# Editing a minibinder against a DUF6950 protein

The target is a DUF6950 domain-containing protein from Rhizobiaceae, possibly a single domain of it: MAELVTAVDRLDEFLSWYGSLPWSPGSKVDCCLTLAEWAIWLSHADPAAHLRGTYDSDDGFRAIIAAYQGVVPLVASCLPSAAAPTASPRRGDIGVIGARVNPLHQFGAIHDGRGWIVRQKQGFGRMSARTLAAWTITAK

The starting design is a 63-residue helical minibinder: MLTEEDFEEVKEDLKELIKIYGPEGLNDAEFQIKMLLPDASDEDVMRLLIFAYEYYRREVLGQ

This is the structural model for those sequences.
Amino acid sequence: MAELVTAVDRLDEFLSWYGSLPWSPGSKVDCCLTLAEWAIWLSHADPAAHLRGTYDSDDGFRAIIAAYQGVVPLVASCLPSAAAPTASPRRGDIGVIGARVNPLHQFGAIHDGRGWIVRQKQGFGRMSARTLAAWTITAK
Amino acid sequence: MLTEEDFEEVKEDLKELIKIYGPEGLNDAEFQIKMLLPDASDEDVMRLLIFAYEYYRREVLGQ
């Protein structure tokens, strides 16, 4: 068992690689671009291509969130056709977690099989906030 | 300063973090507090961290 390479290795490899990158909002590394980078890792076209370079700060990201009226609509508008909503998130699924009404306290997250993790300035951090939406992305 | 309602909401989230991850959840408690309450003072962050540790001791360790 410990010697076997499994399907979950794809997520472990991604988390190791992506978690080592420097924080770069609007470029490659922030809590919501994490979801786009995971989709790219699963061989999809960049679902956030139109957003990269349009902001480079937390204030810029907040303006994007306001324009989409929340993080859930923002993420939903970017999802590849292979992303299917789920009420029972599993390892490798993506989601939006956080406050129900204040979109500035909502975060993109990946499910690690036990709970949600969110890209922080150094690596990933565990969070257990409300699941507002979740999707399974089918690998290509 | 946090309202009592803000405090209680975050406390419930912290309990769940510890239920899911056990003692490893304490390592991420500060991150979770600061993400959910970006305007919280250092004193309020510390009070919530103390709550999380006491919850762990009381409910997980049985102390």

The site centers on the target's strand residues Gly125 and Arg126 and the following loop, Met127 to Ala129. Nearby lie His105, Phe107, Gln120 and a loop carrying Asp112, Arg114 and Gly115. The binder meets this surface mainly with its first two helices, and all edits are to the binder.

Every structure and outcome here is computed, not measured.

## Tyr21→Arg

Were the binder to carry Tyr21→Arg, how would it fare? Likely worse than the starting design. In helix 1, Tyr21 hydrogen-bonds to the target's Asp112 and Gly115 backbone while resting against Arg114 and Arg126. The candidate has no reliable pose; another positive charge may sit poorly between those arginines.

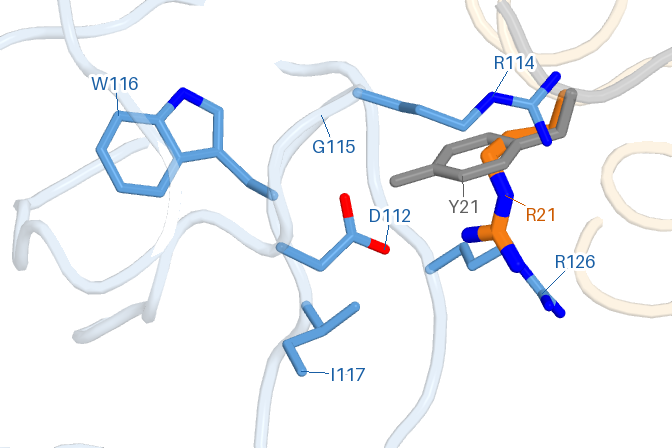
Tyr21→Arg overlaid on the earlier pose near Asp112, Arg114 and Arg126, with the old side chain gray, the new one orange and target residues blue. These views use one predicted model apiece and draw its polar contacts as dashes; the description keeps to bonds found in a majority of the models.

## Asp28→Ile + Met35→Pro

Is Asp28→Ile + Met35→Pro worth pursuing? No, it is predicted to bind worse. These helix 2 edits remove Asp28's salt bridge to the target's Arg126 and Met35's packing against Phe107 and Met127. Placement becomes uncertain. Proline may disrupt the helix, but neither edit is tested alone.

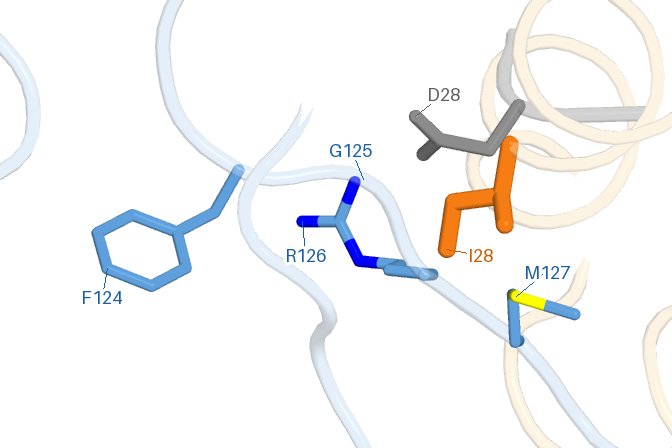
Asp28→Ile overlaid on the earlier pose near Gly125, Arg126 and Met127.

## Glu24→Ala

Is Glu24→Ala harmful or helpful? Neither, the prediction suggests. Early in helix 2, a salt bridge to the target's Arg126 gives way to simple packing, while the binder's Asp28 gains a hydrogen bond to that arginine's backbone. The charge at 24 looks dispensable.

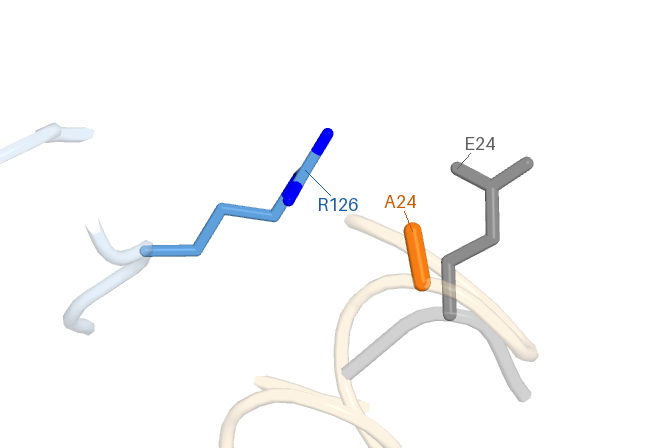
Glu24→Ala beside the target's Arg126.

## Asp28→Ala

Could Asp28→Ala give a tighter hold? No, the predicted hold stays similar. Alanine loses the salt bridge but still touches the target's Arg126, and the binder's Glu24 now packs there too. Either acid can apparently go while the other remains. The starting design stays the working design.

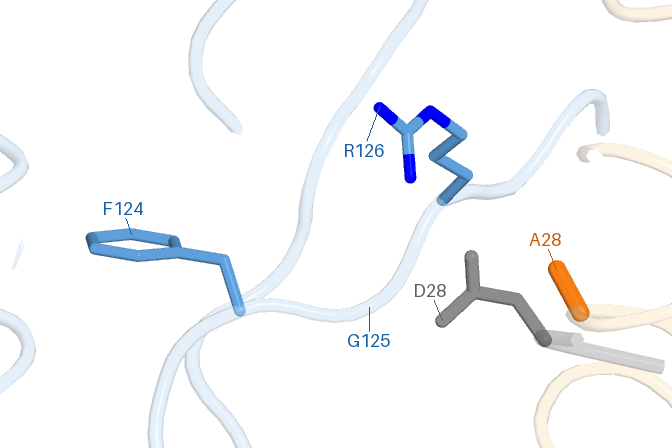
Asp28→Ala near the target's Gly125 and Arg126.

## Ile20→Trp + Tyr21→Gln

What does Ile20→Trp + Tyr21→Gln do to binding strength? It is predicted to decrease. Ile20 lies against the target's Arg114 and hydrogen-bonds to it through its own backbone. No dependable pose emerges, perhaps because tryptophan crowds that loop or glutamine cannot replace the tyrosine ring.

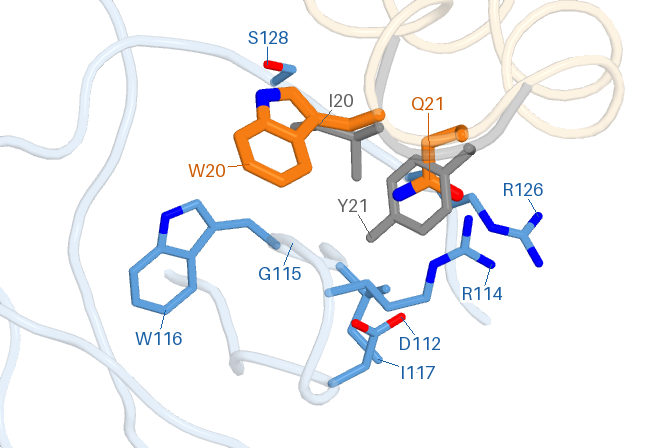
Ile20→Trp + Tyr21→Gln overlaid on the earlier pose near Asp112, Arg114 and Arg126.

## Asp13→Asn + Gln32→Asn

True or false: with Asp13→Asn + Gln32→Asn, the binder falls behind the working design? False; it is predicted to bind far better, and both edits are kept.

In helix 1, position 13 shifts from the target's Ala129 to Ser128. In helix 2, Asn32 retains glutamine's contacts with Met127 and the Ser128 backbone, and also hydrogen-bonds to the Arg126 backbone. The binder's Asp28 bonds to that backbone too, while its Glu9 loses a salt bridge to Arg130. The shorter amide plausibly fits the exposed main chain better, though the edits share the credit.

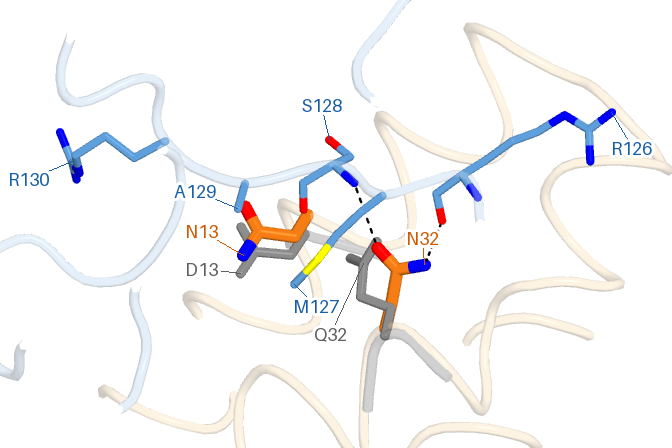
Asp13→Asn + Gln32→Asn along the target's Arg126 to Arg130.

## Leu17→Trp + Asp28→Gln

How would a binder with Leu17→Trp + Asp28→Gln fare? Likely far worse than the working design. Leu17, in helix 1, nestles against the target's Arg126, Met127 and Ser128, and glutamine at 28 gives up the charge pairing with Arg126. The model cannot settle on a pose. Since Asp28 tolerated alanine earlier, tryptophan's bulk is the likelier, unproven cause.

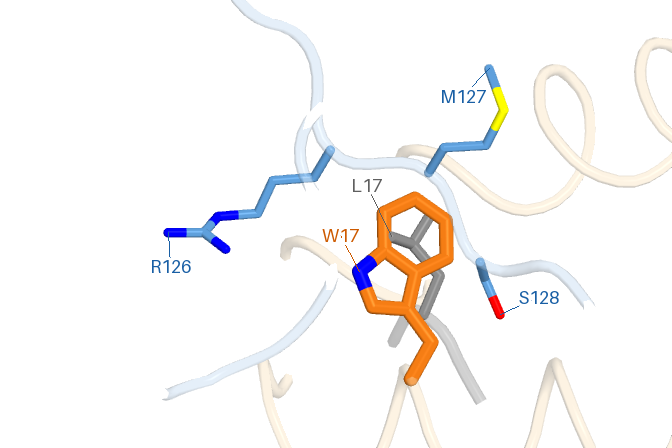
Leu17→Trp by the target's Arg126, Met127 and Ser128.

## Pro23→Lys

Is Pro23→Lys worth pursuing? Yes, it is predicted to bind better and joins the working design. Neither residue makes lasting contact with the target from this spot early in helix 2, so the contacts do not explain the gain.

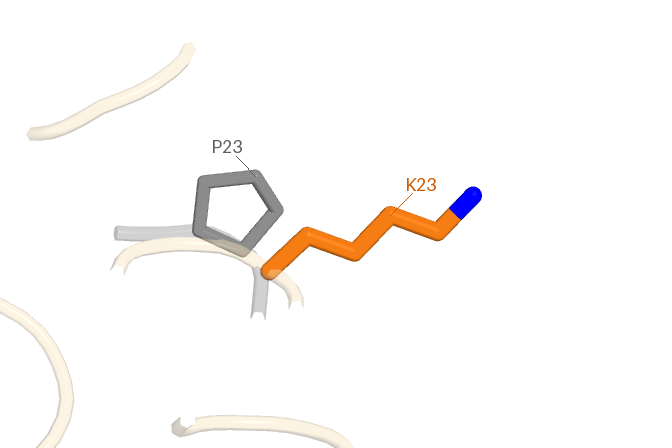
Pro23→Lys, with no target residue close enough to draw.

## Glu24→Asp

Does Glu24→Asp help or harm? Neither, going by the prediction, and it is not kept. Glu24 now forms salt bridges with the target's Arg114 and Arg126. The shorter aspartate reaches only Arg126, again suggesting that charge pairing here matters little.

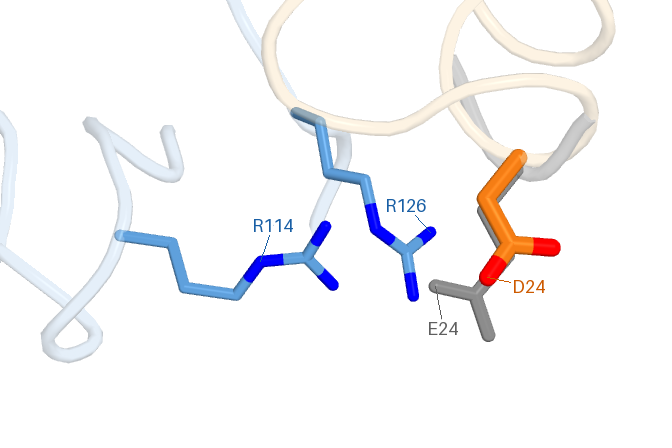
Glu24→Asp near the target's Arg114 and Arg126.

## Leu17→Asp

Could Leu17→Asp tighten the hold? No, a far looser hold is predicted, with no trustworthy pose. Leucine's nonpolar surface covers the target's Arg126 to Ser128. Burying a short, charged side chain there probably costs hydration and leaves the space poorly filled.

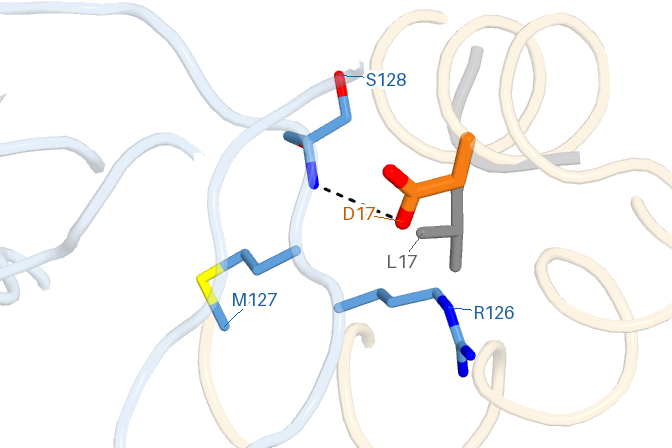
Leu17→Asp by the target's Arg126, Met127 and Ser128.

## Lys19→Arg + Glu24→Pro + Phe31→Met + Lys34→Arg

How does Lys19→Arg + Glu24→Pro + Phe31→Met + Lys34→Arg affect binding strength? It is predicted to increase, and all four edits carry forward.

Pro24 gives up the salt bridges but still packs against the target's Arg126; proline often suits a helix's first turn. Met31 retains phenylalanine's contacts with Gln120, Gly125 and Met127, losing Val118. Positions 19 and 34 make no persistent target contact before or after. The contacts offer no clear explanation, and no edit can be singled out.

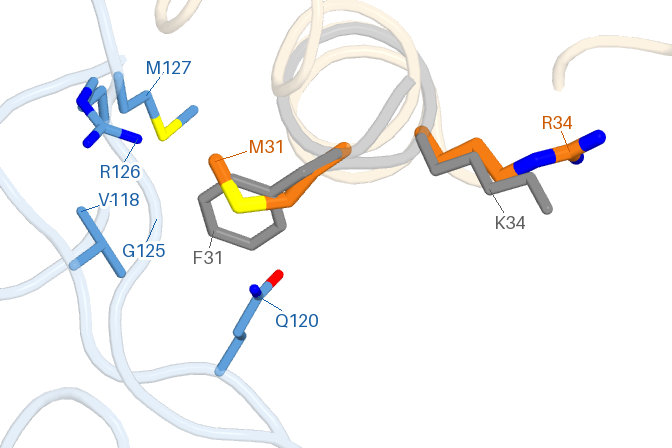
Phe31→Met + Lys34→Arg with the target's Val118, Gln120, Gly125 and Met127.

## Glu16→Asp + Tyr53→Arg

True or false: Glu16→Asp + Tyr53→Arg weakens binding? False; predicted binding is about the same, and the working design stands. Asp16 only grazes the target's Ser128, where glutamate packed, and the binder's Asp28 slips off Gly125. Position 53, in helix 3, stays out of the interface. These contacts seem peripheral.

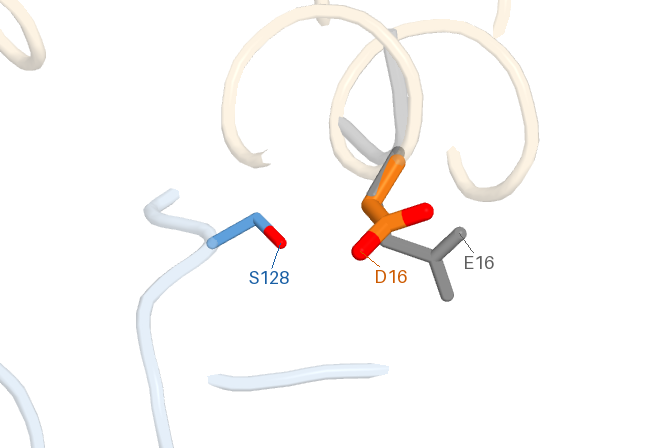
Glu16→Asp beside the target's Ser128.

## Asn13→Val + Tyr21→His + Leu36→Ile + Pro38→Thr

Were the binder to carry Asn13→Val + Tyr21→His + Leu36→Ile + Pro38→Thr, how would it do? Likely far worse, and its placement is unresolved. In the working design, Asn13 meets the target's Ser128, Leu36 packs against Met127, and both Leu36's backbone and the loop residue Pro38 meet His105. Histidine may fall short of Asp112, while the branched replacements may strain the helices.

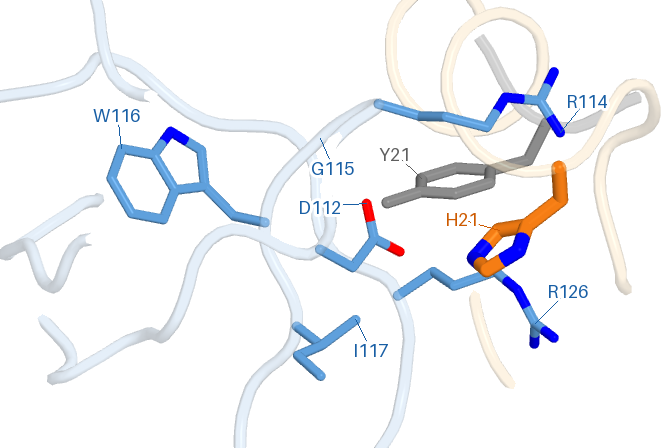
Tyr21→His overlaid on the earlier pose near Asp112, Arg114 and Gly115.

## Asn13→Glu + Tyr21→Val + Asn32→Leu + Leu36→Phe

Is Asn13→Glu + Tyr21→Val + Asn32→Leu + Leu36→Phe worth pursuing? No, it is expected to bind far worse. Valine and leucine lack the polar groups with which Tyr21 and Asn32 bond to the target. Meanwhile, a charge arrives beside Ser128 and a bulky ring beside Met127. Without a credible pose, the blame cannot be divided.

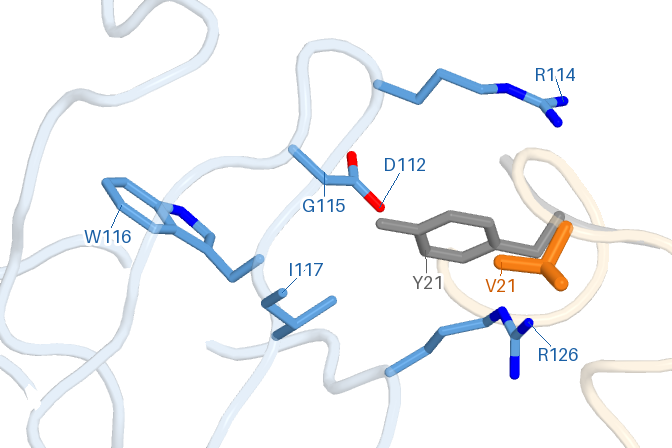
Tyr21→Val overlaid on the earlier pose near Asp112, Arg114 and Arg126.

## Asp28→Trp + Met31→Glu + Met35→Ile + Leu36→Phe

Is Asp28→Trp + Met31→Glu + Met35→Ile + Leu36→Phe harmful or helpful? Very harmful, by the prediction. The binder's Met31, Met35 and Leu36 surround the target's Met127. Adding charge and stiffer shapes may spoil that nonpolar cluster, while tryptophan cannot form the Arg126 salt bridge. No firm pose results.

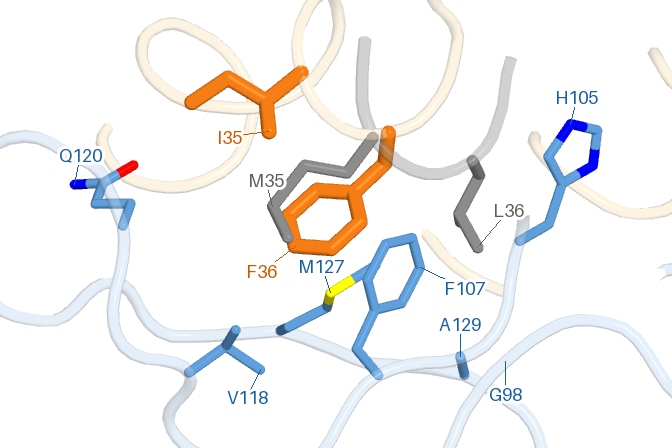
Met35→Ile + Leu36→Phe overlaid on the earlier pose near His105, Phe107 and Met127.

## Leu17→Phe + Ile20→Val + Tyr21→Phe + Pro38→Ala

Could Leu17→Phe + Ile20→Val + Tyr21→Phe + Pro38→Ala improve the grip? No, the predicted grip is far looser and the pose uncertain. Phe21 lacks the hydroxyl for bonding to the target's Asp112 and Gly115, and Phe17 may crowd Met127. Val20 and Ala38 offer less surface to Arg114 and His105. Any of these could contribute.

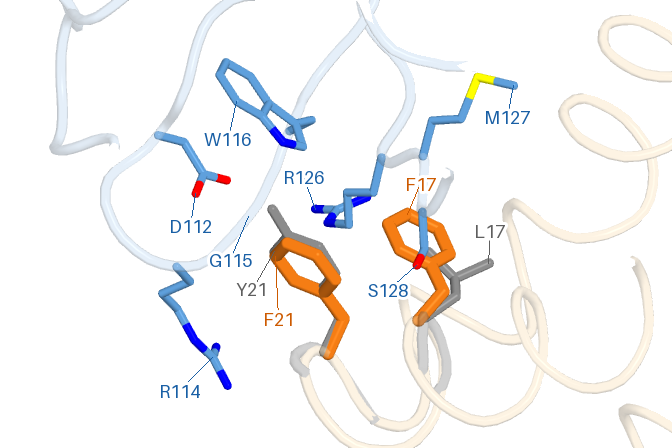
Leu17→Phe + Tyr21→Phe overlaid on the earlier pose near Asp112, Gly115 and Met127.

## Asn13→Phe

What is the impact of Asn13→Phe on binding strength? A large predicted decrease. Asn13 packs against the target's Ser128 and hydrogen-bonds to it through its backbone. Phenylalanine instead lies against His105 and Phe107, while the binder's Glu16 leaves Ser128 and its Asp28 leaves Gly125. The ring appears to gain nonpolar partners at the expense of the overall fit.

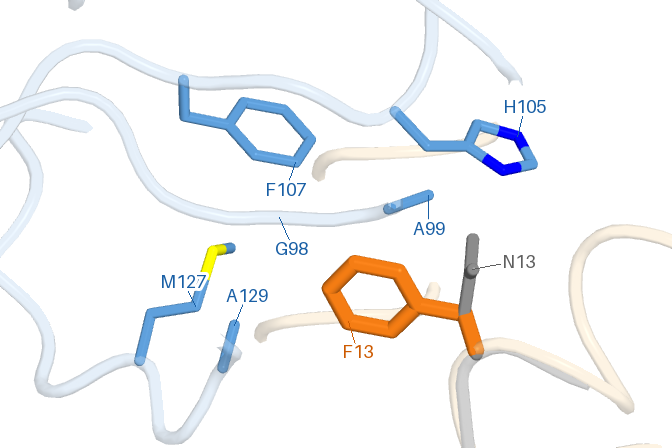
Asn13→Phe near His105 and Phe107, with the old binder overlaid on the new pose.

## Pro24→Met + Asp28→Glu

True or false: with Pro24→Met + Asp28→Glu, the binder falls behind the working design? True, it is predicted to bind less well. Both positions keep their target contacts, and the binder's Glu9 regains Arg130. However, Tyr21 stops packing against the target's Asp112 and Gly115, and Glu16 leaves Ser128. The longer side chains may nudge helix 1 out of place.

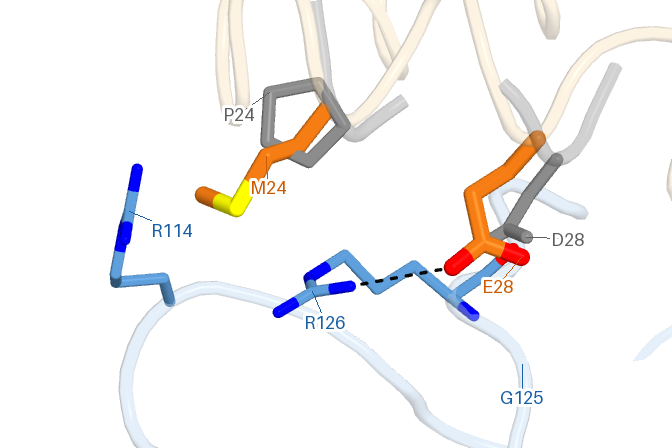
Pro24→Met + Asp28→Glu near the target's Arg114, Gly125 and Arg126.

## Asn13→Met + Ile20→Tyr + Tyr21→Asp + Leu36→Glu

How would a binder with Asn13→Met + Ile20→Tyr + Tyr21→Asp + Leu36→Glu fare? Likely far worse than the working design.

Met13 loses the hydrogen bond to the target's Ser128. Tyr20 packs against Arg126 instead of Arg114, and Asp21 trades the tyrosine's contacts for an Arg126 salt bridge. Glu36 leaves His105 and Met127 for Ala99, Arg100 and Val101. The binder's Glu9 and Glu16 pair with Arg100, but its Leu17 loses Met127 and Ser128. New salt bridges seemingly cannot repay the lost central packing.

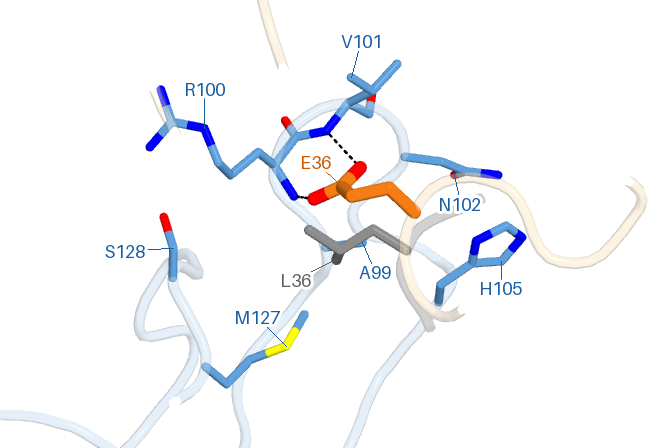
Leu36→Glu near the target's Ala99, Arg100, Val101 and Met127.

## What this target wants

The best design carries Asp13→Asn + Lys19→Arg + Pro23→Lys + Glu24→Pro + Phe31→Met + Gln32→Asn + Lys34→Arg. It is predicted to bind far better than the start, with a confidently modelled interface.

Its sequence is: MLTEEDFEEVKENLKELIRIYGKPGLNDAEMNIRMLLPDASDEDVMRLLIFAYEYYRREVLGQ

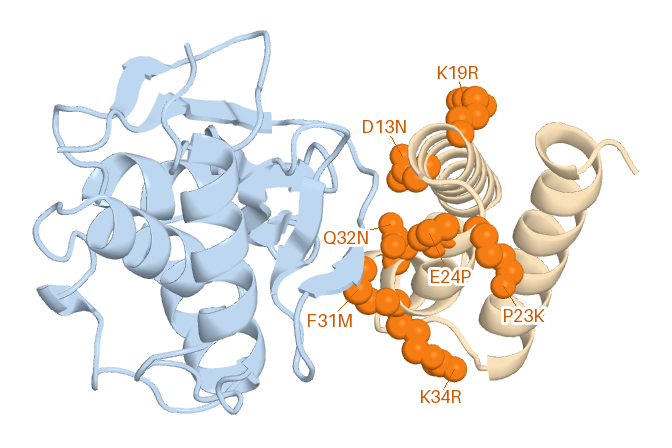
The final complex, with the target pale blue, the binder pale orange and changed side chains as orange spheres.

The predictions favor a close fit along the target's Arg126 to Ser128. On the binder, that means a medium-sized nonpolar leucine at 17 and small amides at 13 and 32, with Asn32 bonding to the target's backbone. Tyr21 supplies both a ring and a hydroxyl to the Asp112 to Gly115 loop, and every candidate replacing it fares worse. Met31, Met35 and Leu36 enclose the target's Met127, with Ile20 and Pro38 covering the flanks, although these positions are only tested in combination.

Beside the target's Arg126, the predictions favor compact residues such as Pro24 and Asp28, and no individual salt bridge looks essential. They argue against charge at 17, arginine at 21 and a bulky ring at 13, and less directly against rings at 17 or charges around Met127.